# Mutating a Helical Minibinder Against an Actinomyces Transcriptional Regulator

The target is a putative DNA-binding transcriptional regulator from Actinomyces; the chain shown may be one domain of it.

Target sequence: MRTVPPLGLTAASRILNAAMLRFAKEGFGAGLRAIAADAGVTAGLITHHFGSKEGLRQACDAEVLRLTVEVKTNSSALGGPVDLLSQMARTEQYVPATAYAMRALSDGGPLAKQLLDSFVADAVEYMAQAVDDGYISATTDEEARSRYLMYSGFGALLLFARYEASDPTDIEAVTHEFMERYGPVTAELYTQPLFTDTQAFAAYLQAASNSAPRKEDS

Starting binder sequence: SEKKKKIVKFLKRLLEDIFILFVLYVLGESDGDIEDNFKKAQKAVKELKKDLKKLEKAILPDDD

The predicted pose of the binder on its target:
Amino acid sequence: MRTVPPLGLTAASRILNAAMLRFAKEGFGAGLRAIAADAGVTAGLITHHFGSKEGLRQACDAEVLRLTVEVKTNSSALGGPVDLLSQMARTEQYVPATAYAMRALSDGGPLAKQLLDSFVADAVEYMAQAVDDGYISATTDEEARSRYLMYSGFGALLLFARYEASDPTDIEAVTHEFMERYGPVTAELYTQPLFTDTQAFAAYLQAASNSAPRKEDS
Amino acid sequence: SEKKKKIVKFLKRLLEDIFILFVLYVLGESDGDIEDNFKKAQKAVKELKKDLKKLEKAILPDDD
Repeated sequence: MRTVPPLGLTAASRILNAAMLRFAKEGFGAGLRAIAADAGVTAGLITHHFGSKEGLRQACDAEVLRLTVEVKTNSSALGGPVDLLSQMARTEQYVPATAYAMRALSDGGPLAKQLLDSFVADAVEYMAQAVDDGYISATTDEEARSRYLMYSGFGALLLFARYEASDPTDIEAVTHEFMERYGPVTAELYTQPLFTDTQAFAAYLQAASNSAPRKEDS
Repeated sequence: SEKKKKIVKFLKRLLEDIFILFVLYVLGESDGDIEDNFKKAQKAVKELKKDLKKLEKAILPDDD
């Protein structure tokens, strides 16, 4: 088991790191005794500091969020989630939080939602830049557009993995097969009108745009 | 073609983000060893970047 001693931190911090690794490896059914042994403490000390296993899990969630902010704040070289993951996975002190975040994402709940929101927030920024650069059309609600793009892409990939992929556990094959099968039609959908009447929704879209706060005094 | 290059750069970023979210989700469900899962994630990212480079070549063959 790999742990990194926290800088100037207490037994509570050592317990937290051990918990993140155990929950990552075994899921949230991992026992407090095993966590205590990994941290070199008694299970009673865990209960003293965190109240319960659920309190410990909530503390793990909070630590991931804190470290994500710390990494983003301390690095101007990071591009997006791929680069952030690579940096955190290669840095021993972040390994417990990174592994825990991956398990938490798949299990759902508040941390999973916040991680998903982080992916969406990144997309909002580069979508907005693309609009400013003039190669993506402006929208009245960039958060909704960006979130929908992330959700639809992620959802399509999950459905593909479950129902169409040759081996849903082979993530390299799944991603390759998805790109080969659906790459061209995706390009078509985003570059060619799906409906032959390009004005079919003009009134609907105008009404949605007119509800924006910067509406002209007509 | 400058606009087309920017579109391709944007598309690569969007697809990378979607695919890494999928990779993290699938590996997060795994009971596998943490180091093995990190290696699988890194390998999946490398393969995705190769596929995205093939896509870029198909979109921008000689329009430099």

Every structure and every binding outcome described here is the output of a prediction model; none has been measured.

## 1. Ile20 to Phe

Ile20 sits on the binder's first helix, where it packs against target Leu85 and Phe119. The mutation swaps a branched aliphatic side chain for a larger aromatic one.

For binding to the target, Ile20 to Phe is predicted to be neutral, so the starting design remains the best design so far. Phe20 keeps both contacts and adds target Pro81. Elsewhere, binder Lys6 gains a salt bridge with target Asp133, while binder Asp17 loses Pro81 and Tyr126 and binder Leu21 loses Leu105. The gains and losses may simply offset each other.

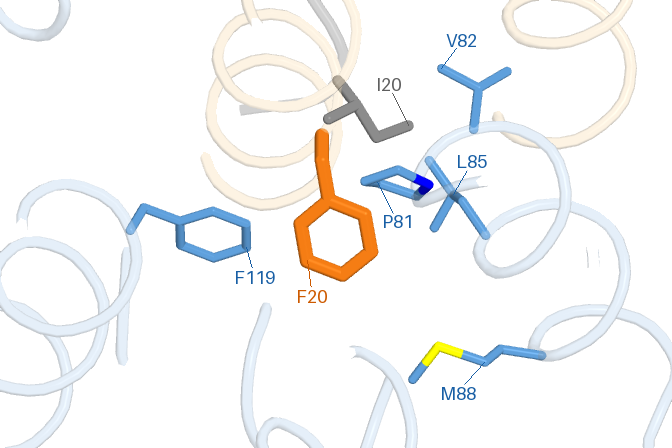
Ile20 to Phe, with the old side chain in gray, the new one in orange and target residues including Pro81, Leu85 and Phe119 in blue. Throughout, dashed lines are the polar contacts of just the one model drawn; only those that persist from model to model count as bonds in the text.

## 2. Ala44 to Glu

Ala44 lies on the second helix and makes a small hydrophobic contact with target Ile171. The mutation puts a longer, negatively charged side chain there.

If Ala44 to Glu is introduced into the binder, binding to the target is predicted to weaken, and the mutation is dropped. Glu44 still touches Ile171, and binder Arg13 gains a salt bridge with target Asp122. However, binder Asp51 loses its hydrogen bond and packing with target His176, and binder Leu24 loses Phe119. A likely factor is that a charged group gains little from lying against a hydrophobic isoleucine.

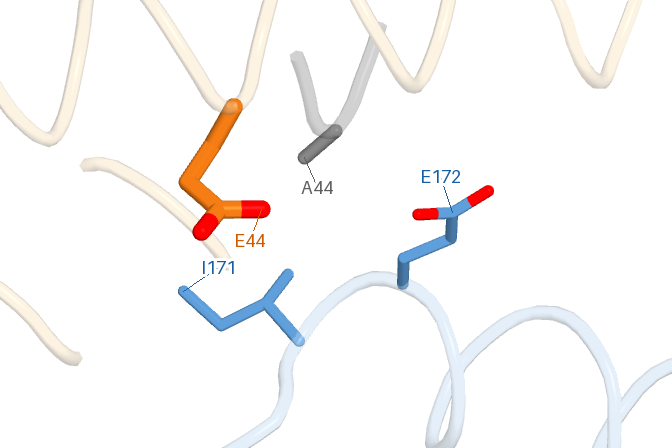
Ala44 to Glu, shown with target Ile171 and Glu172.

## 3. Lys43 to Gln

Lys43, next door on the second helix, packs on target Glu172 and forms a salt bridge with it. Glutamine is also polar but carries no charge.

With Lys43 to Gln in place, the target is predicted to be engaged as well as by the best design so far, which stays unchanged. Gln43 still packs on Glu172, but the salt bridge is gone. The charge pair therefore probably contributes little here.

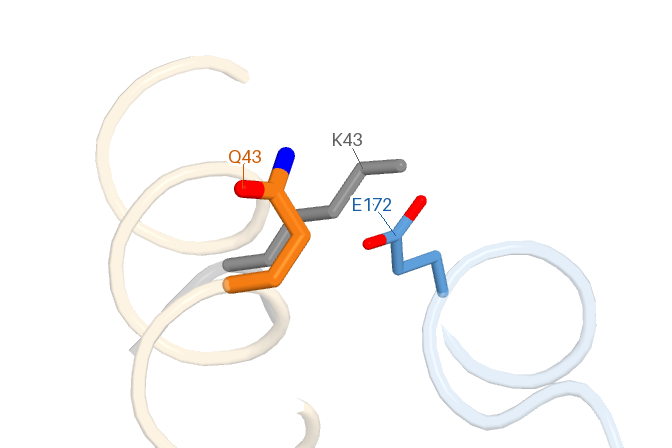
Lys43 to Gln, shown with target Glu172.

## 4. Lys6 to Asn, Leu14 to Trp and Gly28 to Trp

This variant changes three positions on the first helix. Lys6 packs on target Tyr135, Leu14 packs on target Tyr126, and the backbone of Gly28 hydrogen-bonds to target Ser106.

For the triple variant, the interface with the target is predicted to bind far worse, and none of the three mutations is kept. The model no longer places the binder reliably, so there are no new contacts to interpret. The mutations came together, so the loss cannot be assigned to one of them. One plausible contributor is the bulk of tryptophan at position 28, where glycine has no side chain to come between the helix and the target.

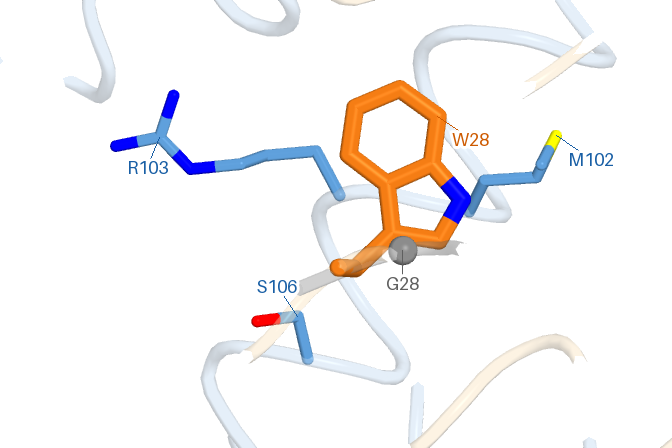
Gly28 to Trp, shown with target Met102, Arg103 and Ser106.

## 5. Ile18 to Thr, Ala44 to Asn and Val45 to Tyr

Ile18, on the first helix, packs on target Met150 and Gly153. On the second helix, Ala44 touches target Ile171 and Val45 packs on target Val82. The variant makes the first two side chains polar and the third large and aromatic, with a hydroxyl group.

For binding to the target, this combination is predicted to be detrimental, and the best design so far is still the starting one. Thr18 keeps Gly153 but loses Met150. Asn44 has only marginal contact with the target. Tyr45 gives up Val82 and hydrogen-bonds to target Asp83 instead. Binder Asp17 also ends up near target Asp122, which has the same charge. Lost hydrophobic packing is a reasonable explanation, though the three effects cannot be separated.

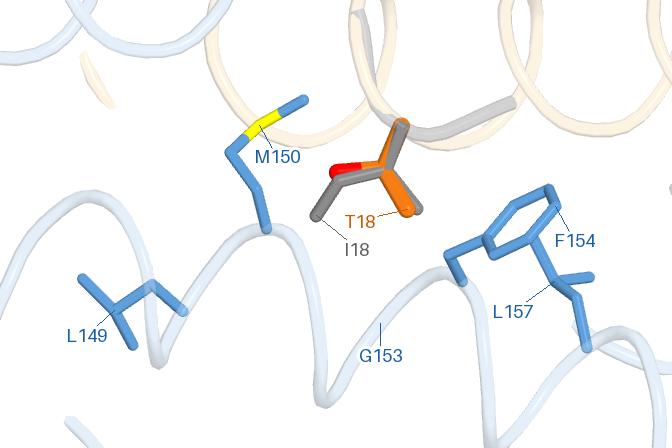
Ile18 to Thr, shown with target residues including Met150, Gly153 and Phe154.

## 6. Phe10 to Arg, Tyr25 to Ala and Leu27 to Tyr

All three residues are on the first helix. Phe10 packs among target Tyr126, Met127, Tyr135 and Ile136. Tyr25 packs on target Leu105, Ser106, Phe154 and Leu158, and Leu27 on target Met102 and Ile171. The mutations bring in a positive charge, a much smaller side chain and a bulkier aromatic one.

If these three mutations are introduced into the binder, binding to the target is predicted to weaken greatly, and they are discarded. Again the model finds no dependable placement for the binder. The variant disturbs three hydrophobic contacts at once, which probably explains the size of the loss, but not which mutation matters most.

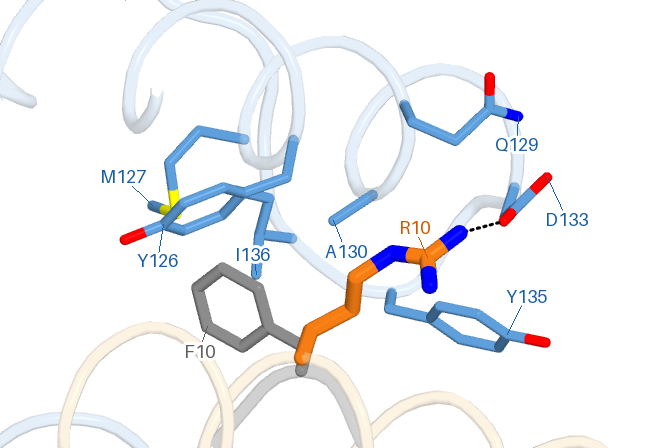
Phe10 to Arg, shown with target residues including Tyr126, Met127, Tyr135 and Ile136.

## 7. Leu24 to Met

Leu24, in the middle of the first helix, packs on target Leu85, Met102 and Phe119. Methionine is also hydrophobic, but longer and more flexible.

With Leu24 to Met in place, the target is predicted to be engaged better than by the best design so far, and the mutation is carried forward. Met24 keeps Met102 and exchanges Leu85 and Phe119 for target Ala101 and Leu105. Salt bridges also appear from binder Lys6 to target Asp133 and from binder Arg13 to target Asp122. Methionine's flexibility may suit this hydrophobic site, and the distant charge pairs may help too.

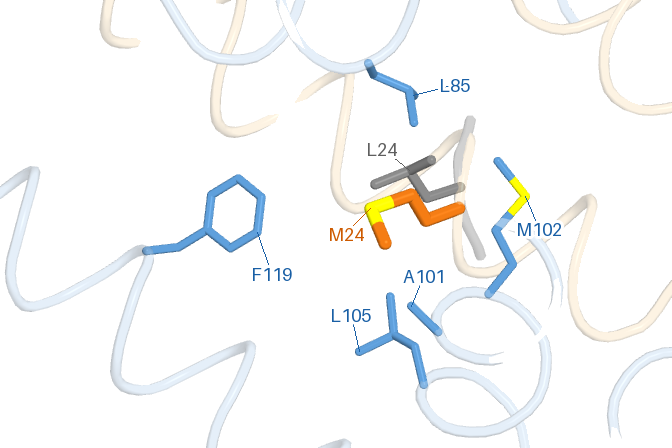
Leu24 to Met, shown with target Leu85, Ala101, Met102, Leu105 and Phe119.

## 8. Tyr25 to His

In the design now carrying Met24, Tyr25 packs on target Ser106, Phe154 and Leu158. Histidine is smaller and more polar but keeps an aromatic ring.

For the Tyr25 to His variant, the interface with the target is predicted to bind no differently, and Tyr25 stays. His25 touches the same three target residues. The shared aromatic character may be why the swap is tolerated.

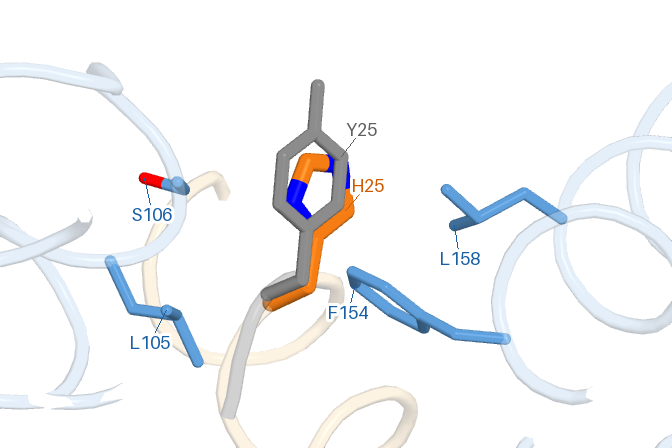
Tyr25 to His, shown with target Leu105, Ser106, Phe154 and Leu158.

## 9. Asp51 to Glu

Asp51, toward the end of the second helix, hydrogen-bonds to target His176 and packs on His176 and Met179. Glutamate has the same charge on a longer side chain.

For binding to the target, Asp51 to Glu is predicted to be beneficial, and it joins Leu24 to Met in the best design so far. Glu51 makes the same contacts as before, so they do not explain the gain. Elsewhere, binder Leu11 and Leu14 now reach target Tyr190 and binder Glu47 packs on target Thr175, while the salt bridge from binder Lys43 to target Glu172 is lost.

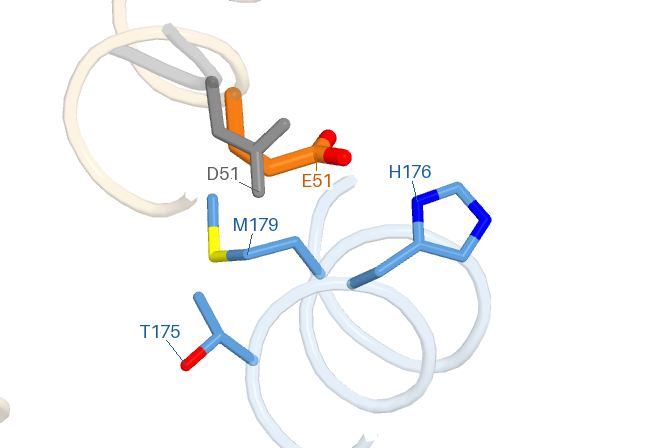
Asp51 to Glu, shown with target Thr175, His176 and Met179.

## 10. Gln42 to Glu

Gln42, on the second helix, has only slight contact with target Arg90. The mutation gives it a negative charge.

If Gln42 to Glu is introduced into the binder, binding to the target is predicted to stay about the same, and glutamine is retained. Glu42 does form a salt bridge with Arg90, as opposite charges would suggest. Meanwhile, binder Leu11 and Leu14 lose Tyr190, with Leu14 moving to target Tyr126. The new charge pair may be offset by these losses.

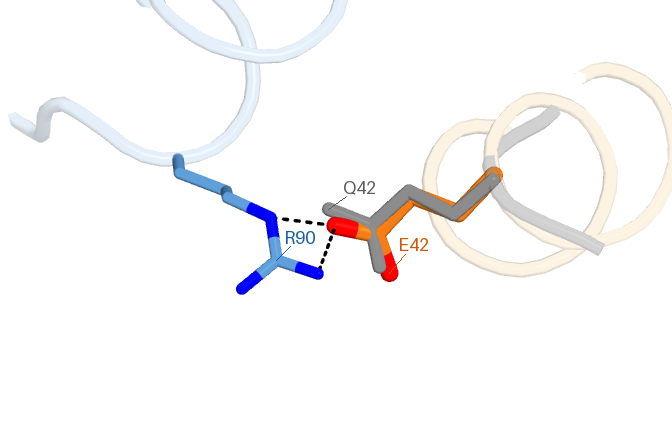
Gln42 to Glu, shown with target Arg90.

## 11. Leu48 to Phe

Leu48, on the second helix, packs on target Thr175. Phenylalanine offers a larger hydrophobic surface.

With Leu48 to Phe in place, the target is predicted to be engaged as well as by the best design so far, which is left as it was. Phe48 keeps Thr175 and adds target Val82 and Met179. Binder Leu11 and Leu14, however, lose Tyr190, and binder Phe10 loses target Ala130. The extra local packing may be cancelled by these losses.

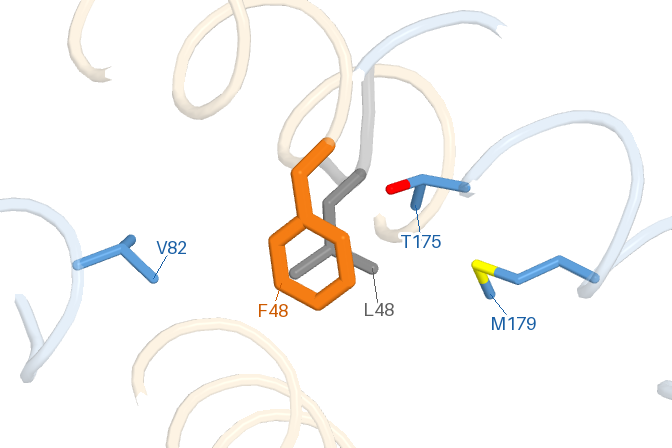
Leu48 to Phe, shown with target Val82, Thr175 and Met179.

## 12. Lys39 to Glu

Lys39 is on the second helix but has no lasting contact with the target. The mutation reverses its charge.

For the Lys39 to Glu variant, the interface with the target is predicted to bind no differently, and lysine stays. Glu39 makes no lasting contact either; the one change is that binder Lys40 now packs on target Ile171. A side chain this detached from the target probably has little influence.

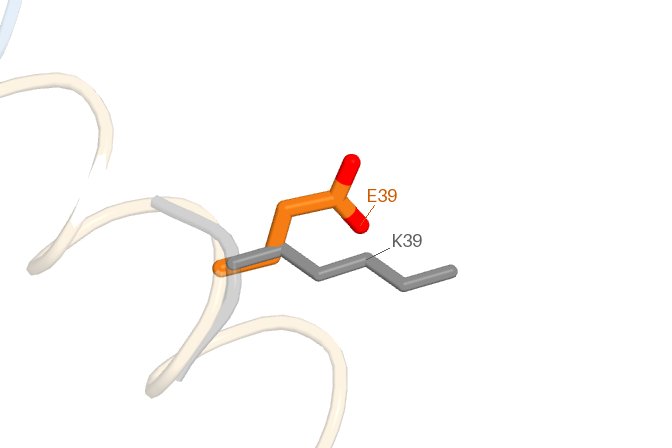
Lys39 to Glu, with no target residue close enough to be drawn.

## 13. Glu47 to Ala

Glu47, on the second helix, packs on target Glu172, Thr175 and His176 and hydrogen-bonds to His176. It also sits near Glu172, which carries the same charge. Alanine removes both the charge and most of the side chain.

For binding to the target, Glu47 to Ala is predicted to be neutral, and glutamate is kept. Ala47 still packs on Glu172 and Thr175 but loses His176. Relief from the like charge may compensate for the lost hydrogen bond.

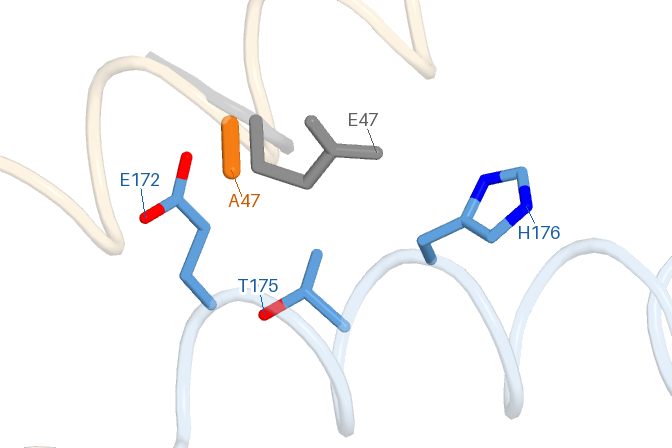
Glu47 to Ala, shown with target Glu172, Thr175 and His176.

## 14. Leu14 to Phe, Ile20 to Val and Gln42 to Glu

In the best design so far, Leu14 packs on target Tyr190, and Ile20 on target Pro81, Val82, Leu85 and Phe119. Gln42 again has only slight contact with target Arg90. This variant adds an aromatic ring at 14, trims the side chain at 20 and places a negative charge at 42.

If the three mutations are introduced together, binding to the target is predicted to improve, and all three are carried forward. Phe14 packs on target Tyr126, Leu149 and Met150. Val20 keeps all four of Ile20's contacts. Glu42 hydrogen-bonds to target Ser86 and packs on Ser86 and Arg90. Gln42 to Glu was neutral alone, so the gain probably depends on the other mutations or on the combination. The broader hydrophobic contact of Phe14 is a plausible contributor, but no variant isolates it.

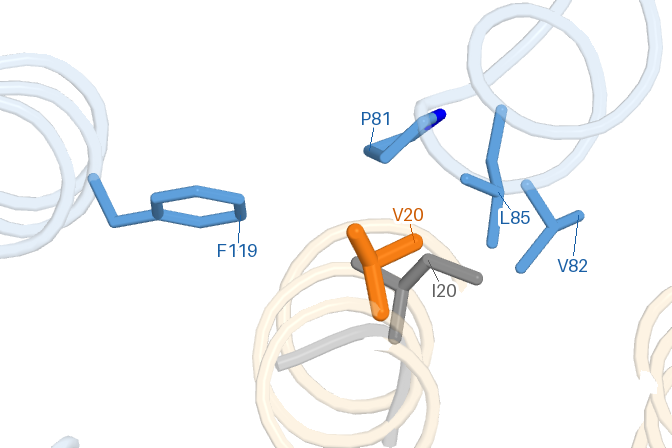
Ile20 to Val, shown with target Pro81, Val82, Leu85 and Phe119.

## 15. Asp62 to Gly

Asp62 is in the loop near the end of the binder and has no lasting contact with the target. Glycine removes its charged side chain.

With Asp62 to Gly in place, the target is predicted to be engaged as well as by the best design so far, so aspartate remains. Gly62 has no lasting contact either, although binder Leu21 gains target Leu105. Distance from the interface probably explains the small effect.

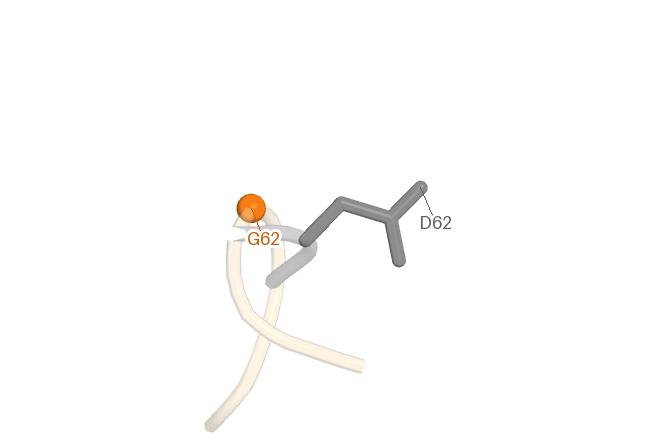
Asp62 to Gly, with no target residue close enough to be drawn.

## The final design

The best design overall is the one from the fourteenth variant. It carries Leu14 to Phe, Ile20 to Val, Leu24 to Met, Gln42 to Glu and Asp51 to Glu, and is predicted to bind far better than the starting design.

Final binder sequence: SEKKKKIVKFLKRFLEDIFVLFVMYVLGESDGDIEDNFKKAEKAVKELKKELKKLEKAILPDDD

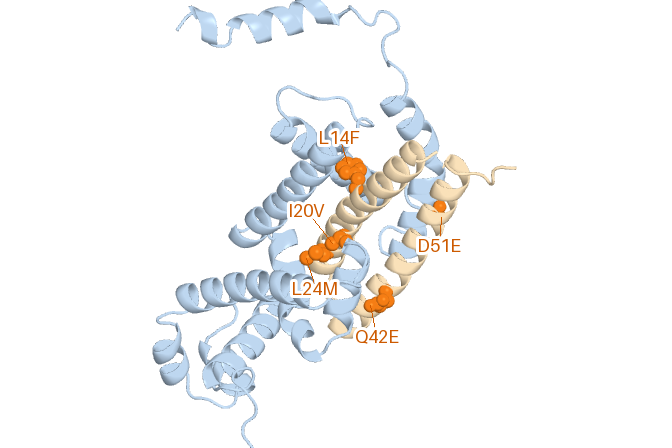
The whole final complex, with the target in pale blue, the binder in pale orange and the side chains that differ from the start as orange spheres.

## What this target wants from a binder

The predictions favor a first helix that presents a nearly continuous hydrophobic face. In the final design, Phe10, Phe14, Val20, Leu21, Phe22, Met24, Tyr25 and Leu27 carry much of it, against target residues such as Tyr126, Phe119, Met102, Phe154 and Ile171. Position 24 gives the clearest lesson, because methionine improves on leucine there by itself. Position 20 accepts isoleucine or phenylalanine about equally, and valine within a successful combination. Position 25 tolerates histidine in place of tyrosine, so an aromatic ring is a sensible choice.

On the second helix, position 44 faces target Ile171 and is best kept small and hydrophobic: glutamate is worse alone, and asparagine appears in a worse combination. Position 51 favors a negatively charged side chain near target His176, with glutamate preferred to aspartate. Glutamate at 42 can engage target Ser86 or Arg90, but shows no benefit alone. The salt bridge at 43 and the side chain of Glu47 both look dispensable.

The predictions advise against putting several disruptive changes into the first helix at once. Tryptophan at 28 and arginine at 10 both appear in variants that fail badly, so glycine and phenylalanine are the cautious choices there, though neither mutation was tested alone. Positions 39 and 62, which lack lasting contact with the target, offer little to gain from the changes tried.